Interviewer: A loop methionine of the target, a NUMOD4 motif-containing HNH endonuclease from Bacteroidales, meets both helices of an 84-residue minibinder.

The target sequence is: SFYLYLQYKTRLQRKYKIKTMKPAYNRSKIMRNADFLDGEIWSPVKGLEDLYMVSNMGRVYSLPRYKRVNVFNKANITRLENGRILKGRPDKNGYLQVDLWDHDSKVIKYKVHRLVASAFIMNPDNKPQVNHINGVKSDNRVDNLEWVTAKENIAHAIRTGLSVWSKIV

The starting binder is: MRPYEIDVTVNGKEILTHPEFKSGDEKEFELEFEGLKIRARFRFEEGKGSIAEALEEAVEEIKKKYPDINAQELFRVLMVAVML

Computed backbone of the complex, before any changes:
């Protein structure tokens, strides 16, 4: 009985009167065994929507998929890989990164803060950088992120104390 | 390329439509946002594409008619509605 739409989703559903009139048939298979946090919402990773999800809290999930495996000179076998939360590693500058495999099995390193911003924050002006508003590079919650230019980064650092606190609440 | 597509009606007026795609796995939903009644049809295609780009397109089209809306919040609300 404690199902669980996350509390954040429930507030948004009520506030905006979100009503599903026709549910998607295939959507029920997207995430399995994920431990959701209160207020956490998940969105597909741009360009890898069938392979990875990213949350508004800075977590990355590898979706279940069938993989071909090679077994001792026998024909390839297809195995189900279970879904899982990916642990990130900080780069040398402190930005959390993950290794993601594309459809061609190529490994690409992604910065988690850029994955979150790309999924949850519009960037119509194509600004090149994502800034951590409170300066904590491990805090990849969407509310702590913004798209910026280098010049805006400097101006934002001057203004951040008041503006950041007023927007966080 | 076969992107995800969203058709959007605001207050009964079609704002964004994609007539070339036949129905497949679709989700229909409605919501109220800053006084606007928004109804949407979202089509899922396997393979390549970006849900975020499809939703950004819809928000930009709505903003053309309703420039005072909170575009970032509408984008987040639409993403939640698609993913419910």

What kind of evidence do we have?

Designer: All structures and binding changes here come from computation, with none measured in a lab. That methionine is the target's M122. Nearby, the binder's second strand pairs with the backbone of target residues 16 to 22. Each trial is compared with the parent sequence, the best design so far.

Interviewer: What does the binder replacement M79F do?

Designer: M79, in the second helix, rests against target S43. Predicted affinity falls, and no reliable pose emerges. A rigid ring may fit this spot less easily than a flexible chain.

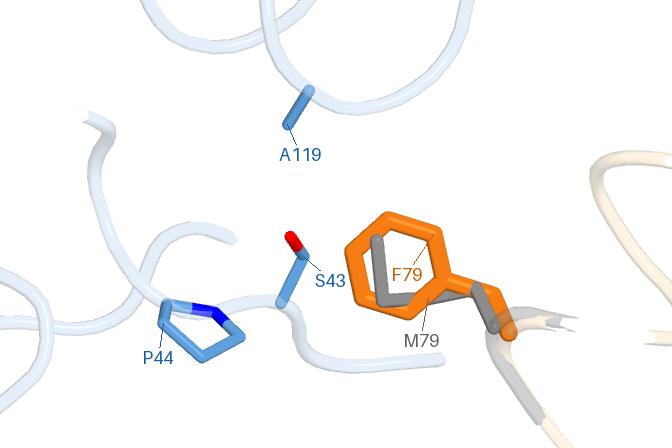
M79F near target S43, P44 and A119, with the old side chain gray, the new one orange and target residues blue. Each close-up shows one of several predicted models, with close polar atoms joined by dashes; the text counts only contacts that most of the models share.

Interviewer: And E56L, in the first helix?

Designer: E56 lies against target M122. Leucine is predicted to weaken binding. The placement becomes uncertain, so the cause is unclear, but a hydrophobic neighbor evidently does not guarantee that leucine suits.

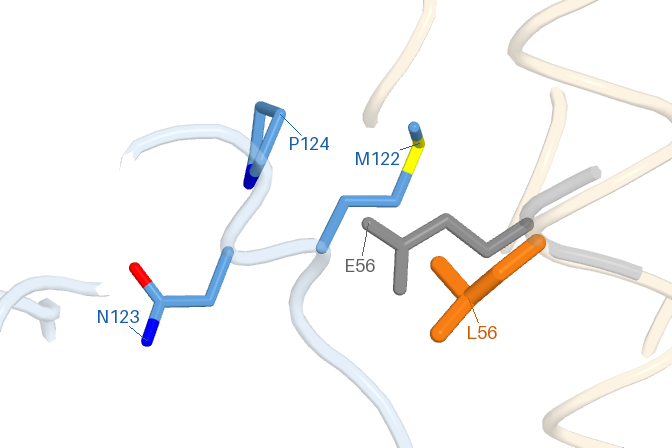
E56L laid onto the earlier pose, beside target M122, N123 and P124.

Interviewer: What about G49K with V77K?

Designer: The binder's loop residue G49 only grazes target G47 and E49, while V77, in the second helix, contacts target Y16 and I18. Predicted affinity falls for the pair, with no dependable pose. A charge against those hydrophobic residues could be costly, though losing glycine's flexibility may also matter.

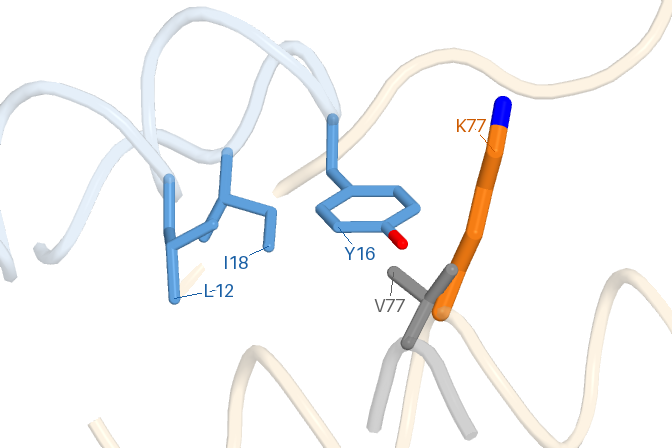
V77K with target L12, Y16 and I18.

Interviewer: How does F75M fare?

Designer: F75, also in the second helix, sits against target F120 and M122. Predicted affinity falls sharply. The complex has no trustworthy pose, but I infer that hydrophobicity alone is insufficient and the ring's shape matters.

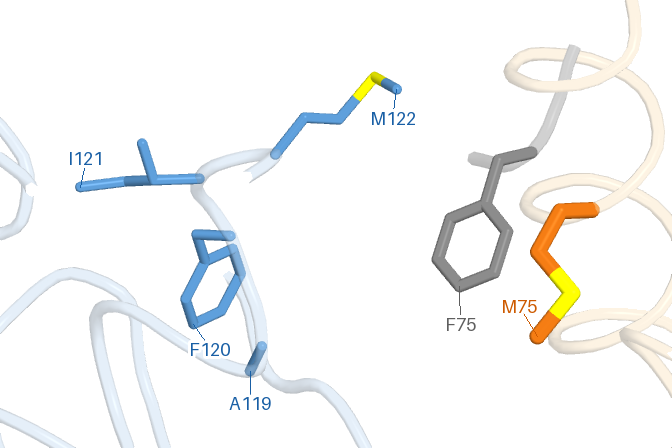
F75M beside target A119, F120, I121 and M122.

Interviewer: Suppose K13S and M79Q come together.

Designer: The binder's K13 is in a loop with no steady target contact, and M79 touches target S43. Together they are predicted to strengthen binding, and both enter the parent sequence. S13 makes no steady contact either, but Q79 hydrogen-bonds to the backbone of target A119 and packs against F120. A slim amide satisfying a backbone group is a plausible reason, although neither replacement is tested alone.

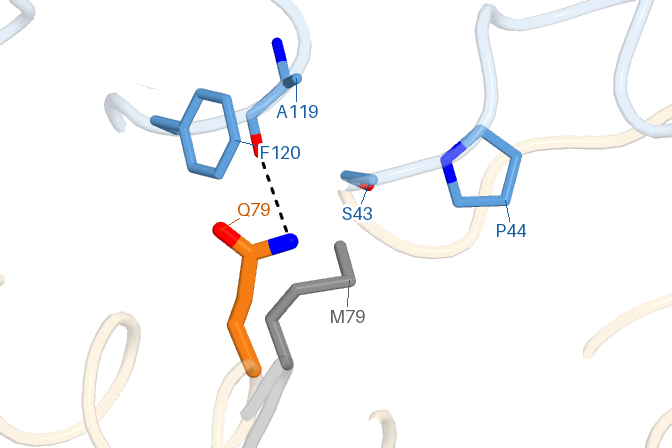
M79Q among target S43, P44, A119 and F120.

Interviewer: What happens with L31V?

Designer: L31, on the binder's pairing strand, contacts target I18. With valine, predicted affinity falls. It still reaches I18, but binder E30 stops packing against target K19. The shorter side chain may support the paired strands less well.

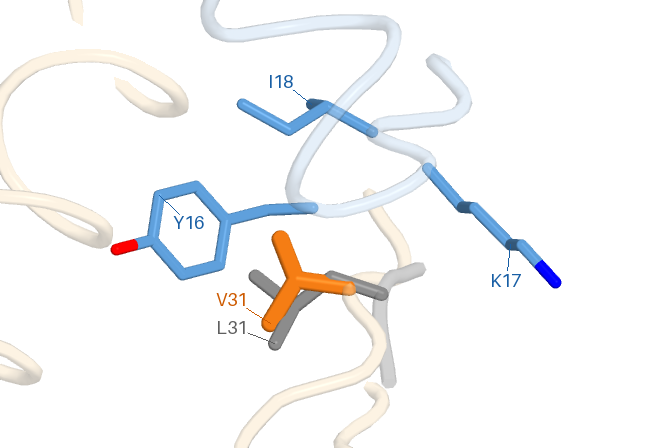
L31V next to target Y16, K17 and I18.

Interviewer: And E14Y?

Designer: E14 is a binder loop residue without a steady partner. Here predicted affinity rises, so tyrosine is carried forward. Its ring lies against target R27, P44 and E49. Binder N11 also gains a hydrogen bond to target E49, and binder F21 meets target Y25. The ring probably anchors the loop, and removing a negative charge near that glutamate may help.

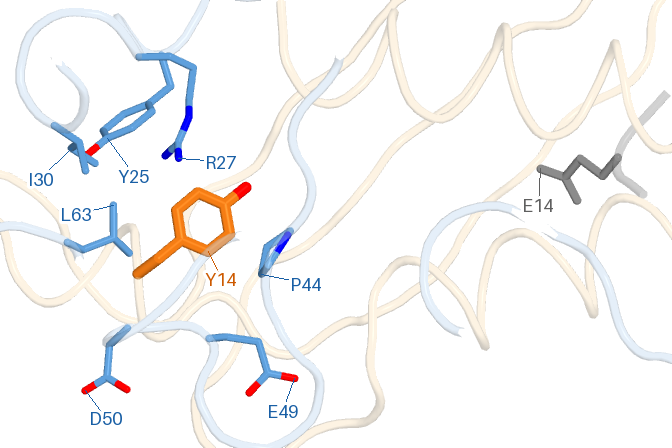
E14Y, with the old binder laid onto the new pose, near target R27, P44 and E49.

Interviewer: What comes of K27R plus F75Y?

Designer: K27, on the pairing strand, scarcely reaches target T20 and A24, and F75 contacts target F120 and M122. The pair is predicted to weaken binding greatly. The new arginine touches target A24 but sits near the target's own R27, a like charge. Y75 keeps the old contacts and hydrogen-bonds to the target's A119 backbone. Charge repulsion or the added hydroxyl could be responsible, and this trial cannot separate them.

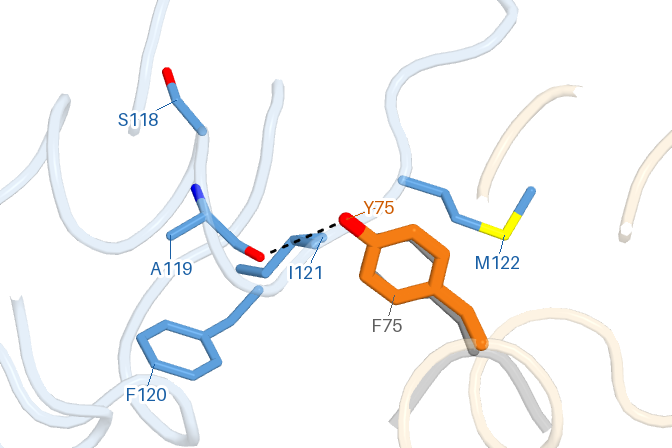
F75Y with target residues S118 through M122.

Interviewer: What does Y14K do?

Designer: Binder Y14 rests on target R27, P44 and E49. Predicted affinity falls. Lysine finds no steady partner, and the contacts that binder N11 and F21 gained with tyrosine disappear. Since neither glutamate nor lysine settles here, the ring's surface seems more important than charge.

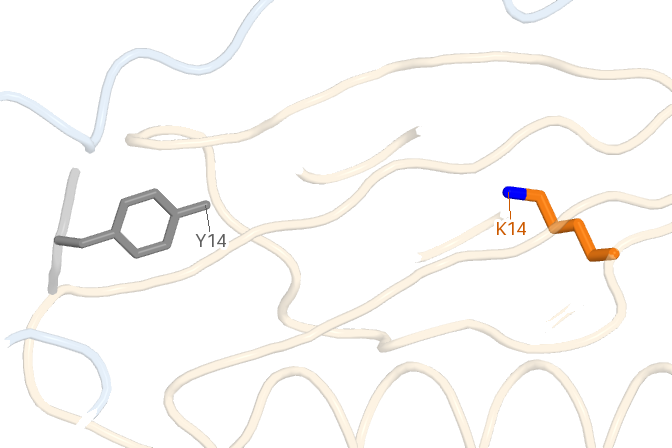
Y14K, with the old binder laid onto the new pose and no target residue close enough to draw.

Interviewer: How about E26Q with E30F, both on the pairing strand?

Designer: E26 forms a salt bridge with target K22, while E30 pairs with the backbone of target K19 and touches M21. Predicted affinity stays about level, and the parent sequence stands. Q26 loses the bridge, and F30 keeps both contacts. Backbone pairing may make these positions tolerant, or two effects may cancel.

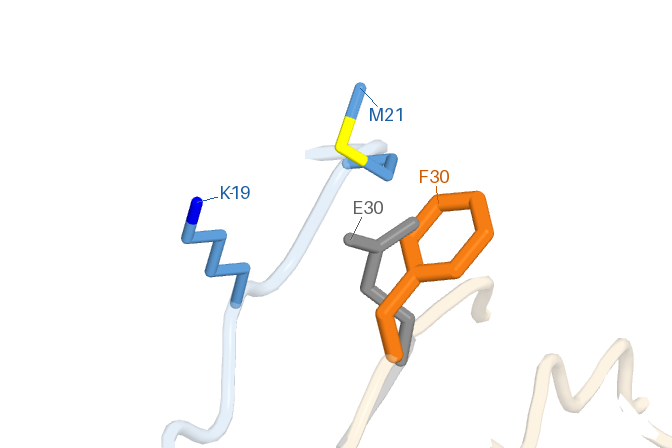
E30F beside target K19 and M21.

Interviewer: And F75Y by itself?

Designer: The parent's F75 is against target F120 and M122. Predicted affinity falls steeply, so this replacement needs no help from K27R to do harm. Tyrosine again hydrogen-bonds to the target's A119 backbone, while binder N11 and S50 lose their packing on target E49 and K46. Accommodating the hydroxyl may displace the binder. Taken with methionine, this suggests a need for a ring without a polar tip.

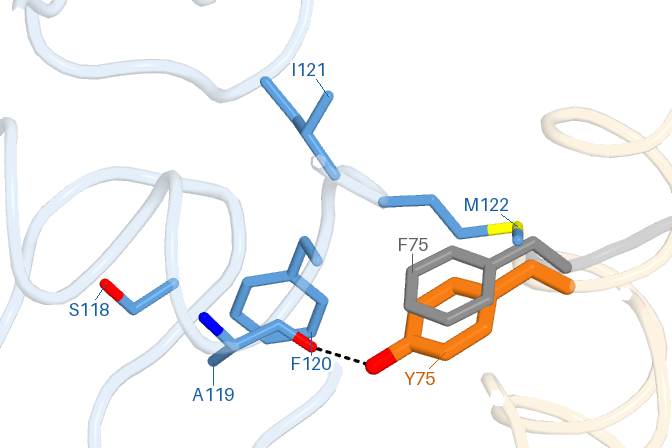
F75Y alone, with target A119, F120 and M122.

Interviewer: What about Q79Y?

Designer: Binder Q79 bonds to the target's A119 backbone and touches F120. Tyrosine is predicted to weaken binding severely, leaving no credible pose. As with phenylalanine, the ring is probably too bulky.

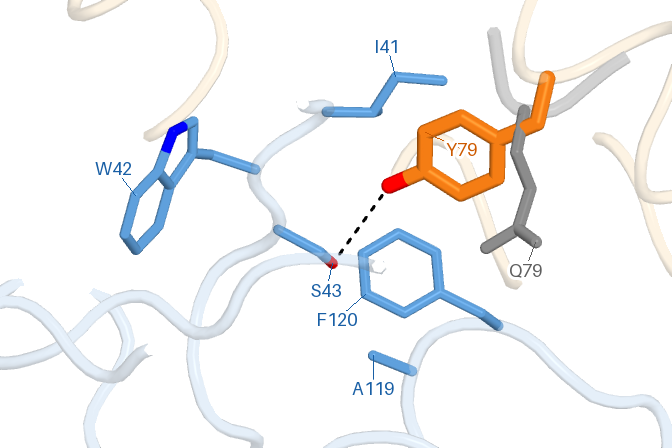
Q79Y amid target I41, W42, S43, A119 and F120.

Interviewer: And Q79R?

Designer: Arginine replaces the same link to target A119 and contact with F120, and predicted affinity falls a long way. R79 keeps F120 and forms a salt bridge with target D143, but the backbone bond is lost and the pose shifts. The longer, charged chain apparently fits only by disturbing contacts elsewhere, including binder N11's with target E49.

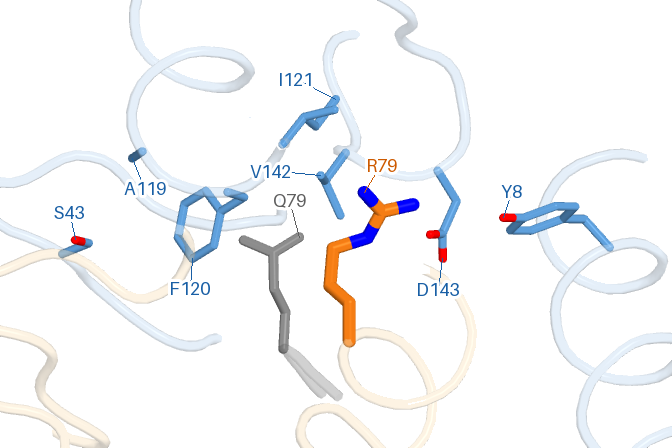
Q79R near target A119, F120 and D143.

Interviewer: What follows from S13N with M83Q?

Designer: In the current parent, S13 touches target D50, and M83, late in the second helix, contacts target R27 and P44. The combination is predicted to weaken binding. N13 has no steady contact, Q83 trades its packing for a hydrogen bond to the target's W42 backbone, and binder N11 and F21 lose their partners. Lost packing at either position could explain it.

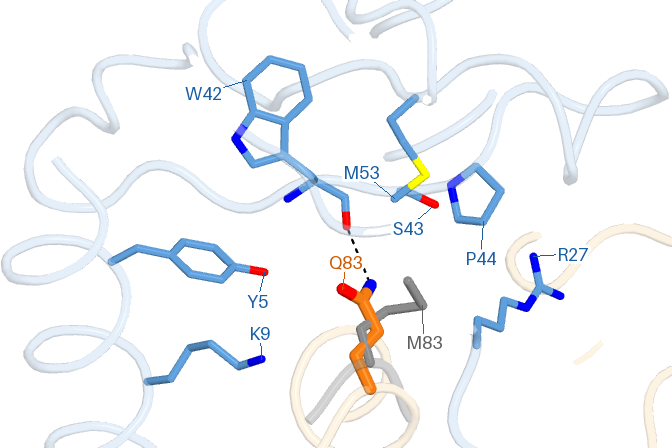
M83Q with target R27, W42 and P44.

Interviewer: What does I15L do?

Designer: I15, in the binder's loop, lies against target Y25. Predicted affinity rises markedly, and leucine is kept. It touches the same Y25, but binder Y14 now makes a backbone hydrogen bond with target E49 and reaches M53, while binder S13 meets E49. Binder N11 loses its hydrogen bond. Moving the side chain's branch away from the backbone may let the loop settle better, though the contacts do not fully explain the size of the gain.

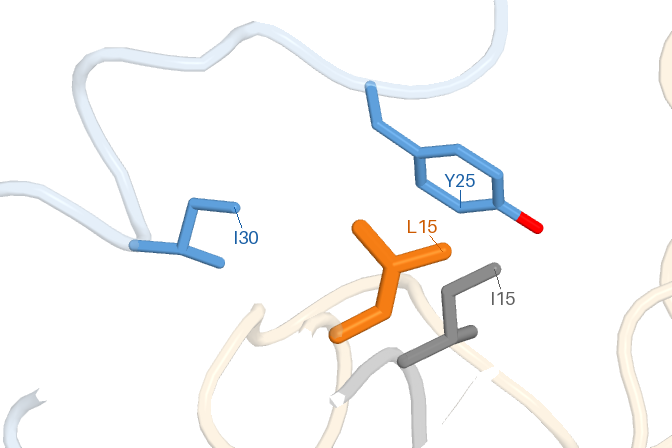
I15L beside target Y25 and I30.

Interviewer: Which design comes out best overall?

Designer: The one carrying K13S, E14Y, I15L and M79Q. It has a confidently modelled interface and far higher predicted affinity than the start.

Its sequence is: MRPYEIDVTVNGSYLLTHPEFKSGDEKEFELEFEGLKIRARFRFEEGKGSIAEALEEAVEEIKKKYPDINAQELFRVLQVAVML

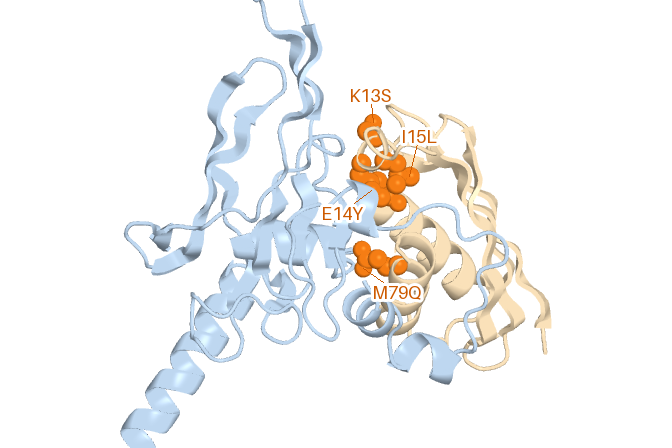
The final complex, with the target pale blue, the binder pale orange and side chains that differ from the start as orange spheres.

Interviewer: So what does this target want from a binder?

Designer: The predictions favor phenylalanine at binder position 75, against target F120 and M122, and a slim, neutral glutamine at 79, bonding to the target's A119 backbone. In the loop they favor tyrosine at 14 over target P44, and leucine at 15 against target Y25. They support keeping the strand pairing, with binder L31 on target I18, and E56 beside target M122. Retaining binder S13, V77 and M83 looks sensible, though that evidence comes from paired replacements.

They disfavor rings or arginine at 79, methionine or tyrosine at 75, and charged residues at 14. A new hydrogen bond or salt bridge is no assurance of higher predicted affinity when it costs contacts elsewhere.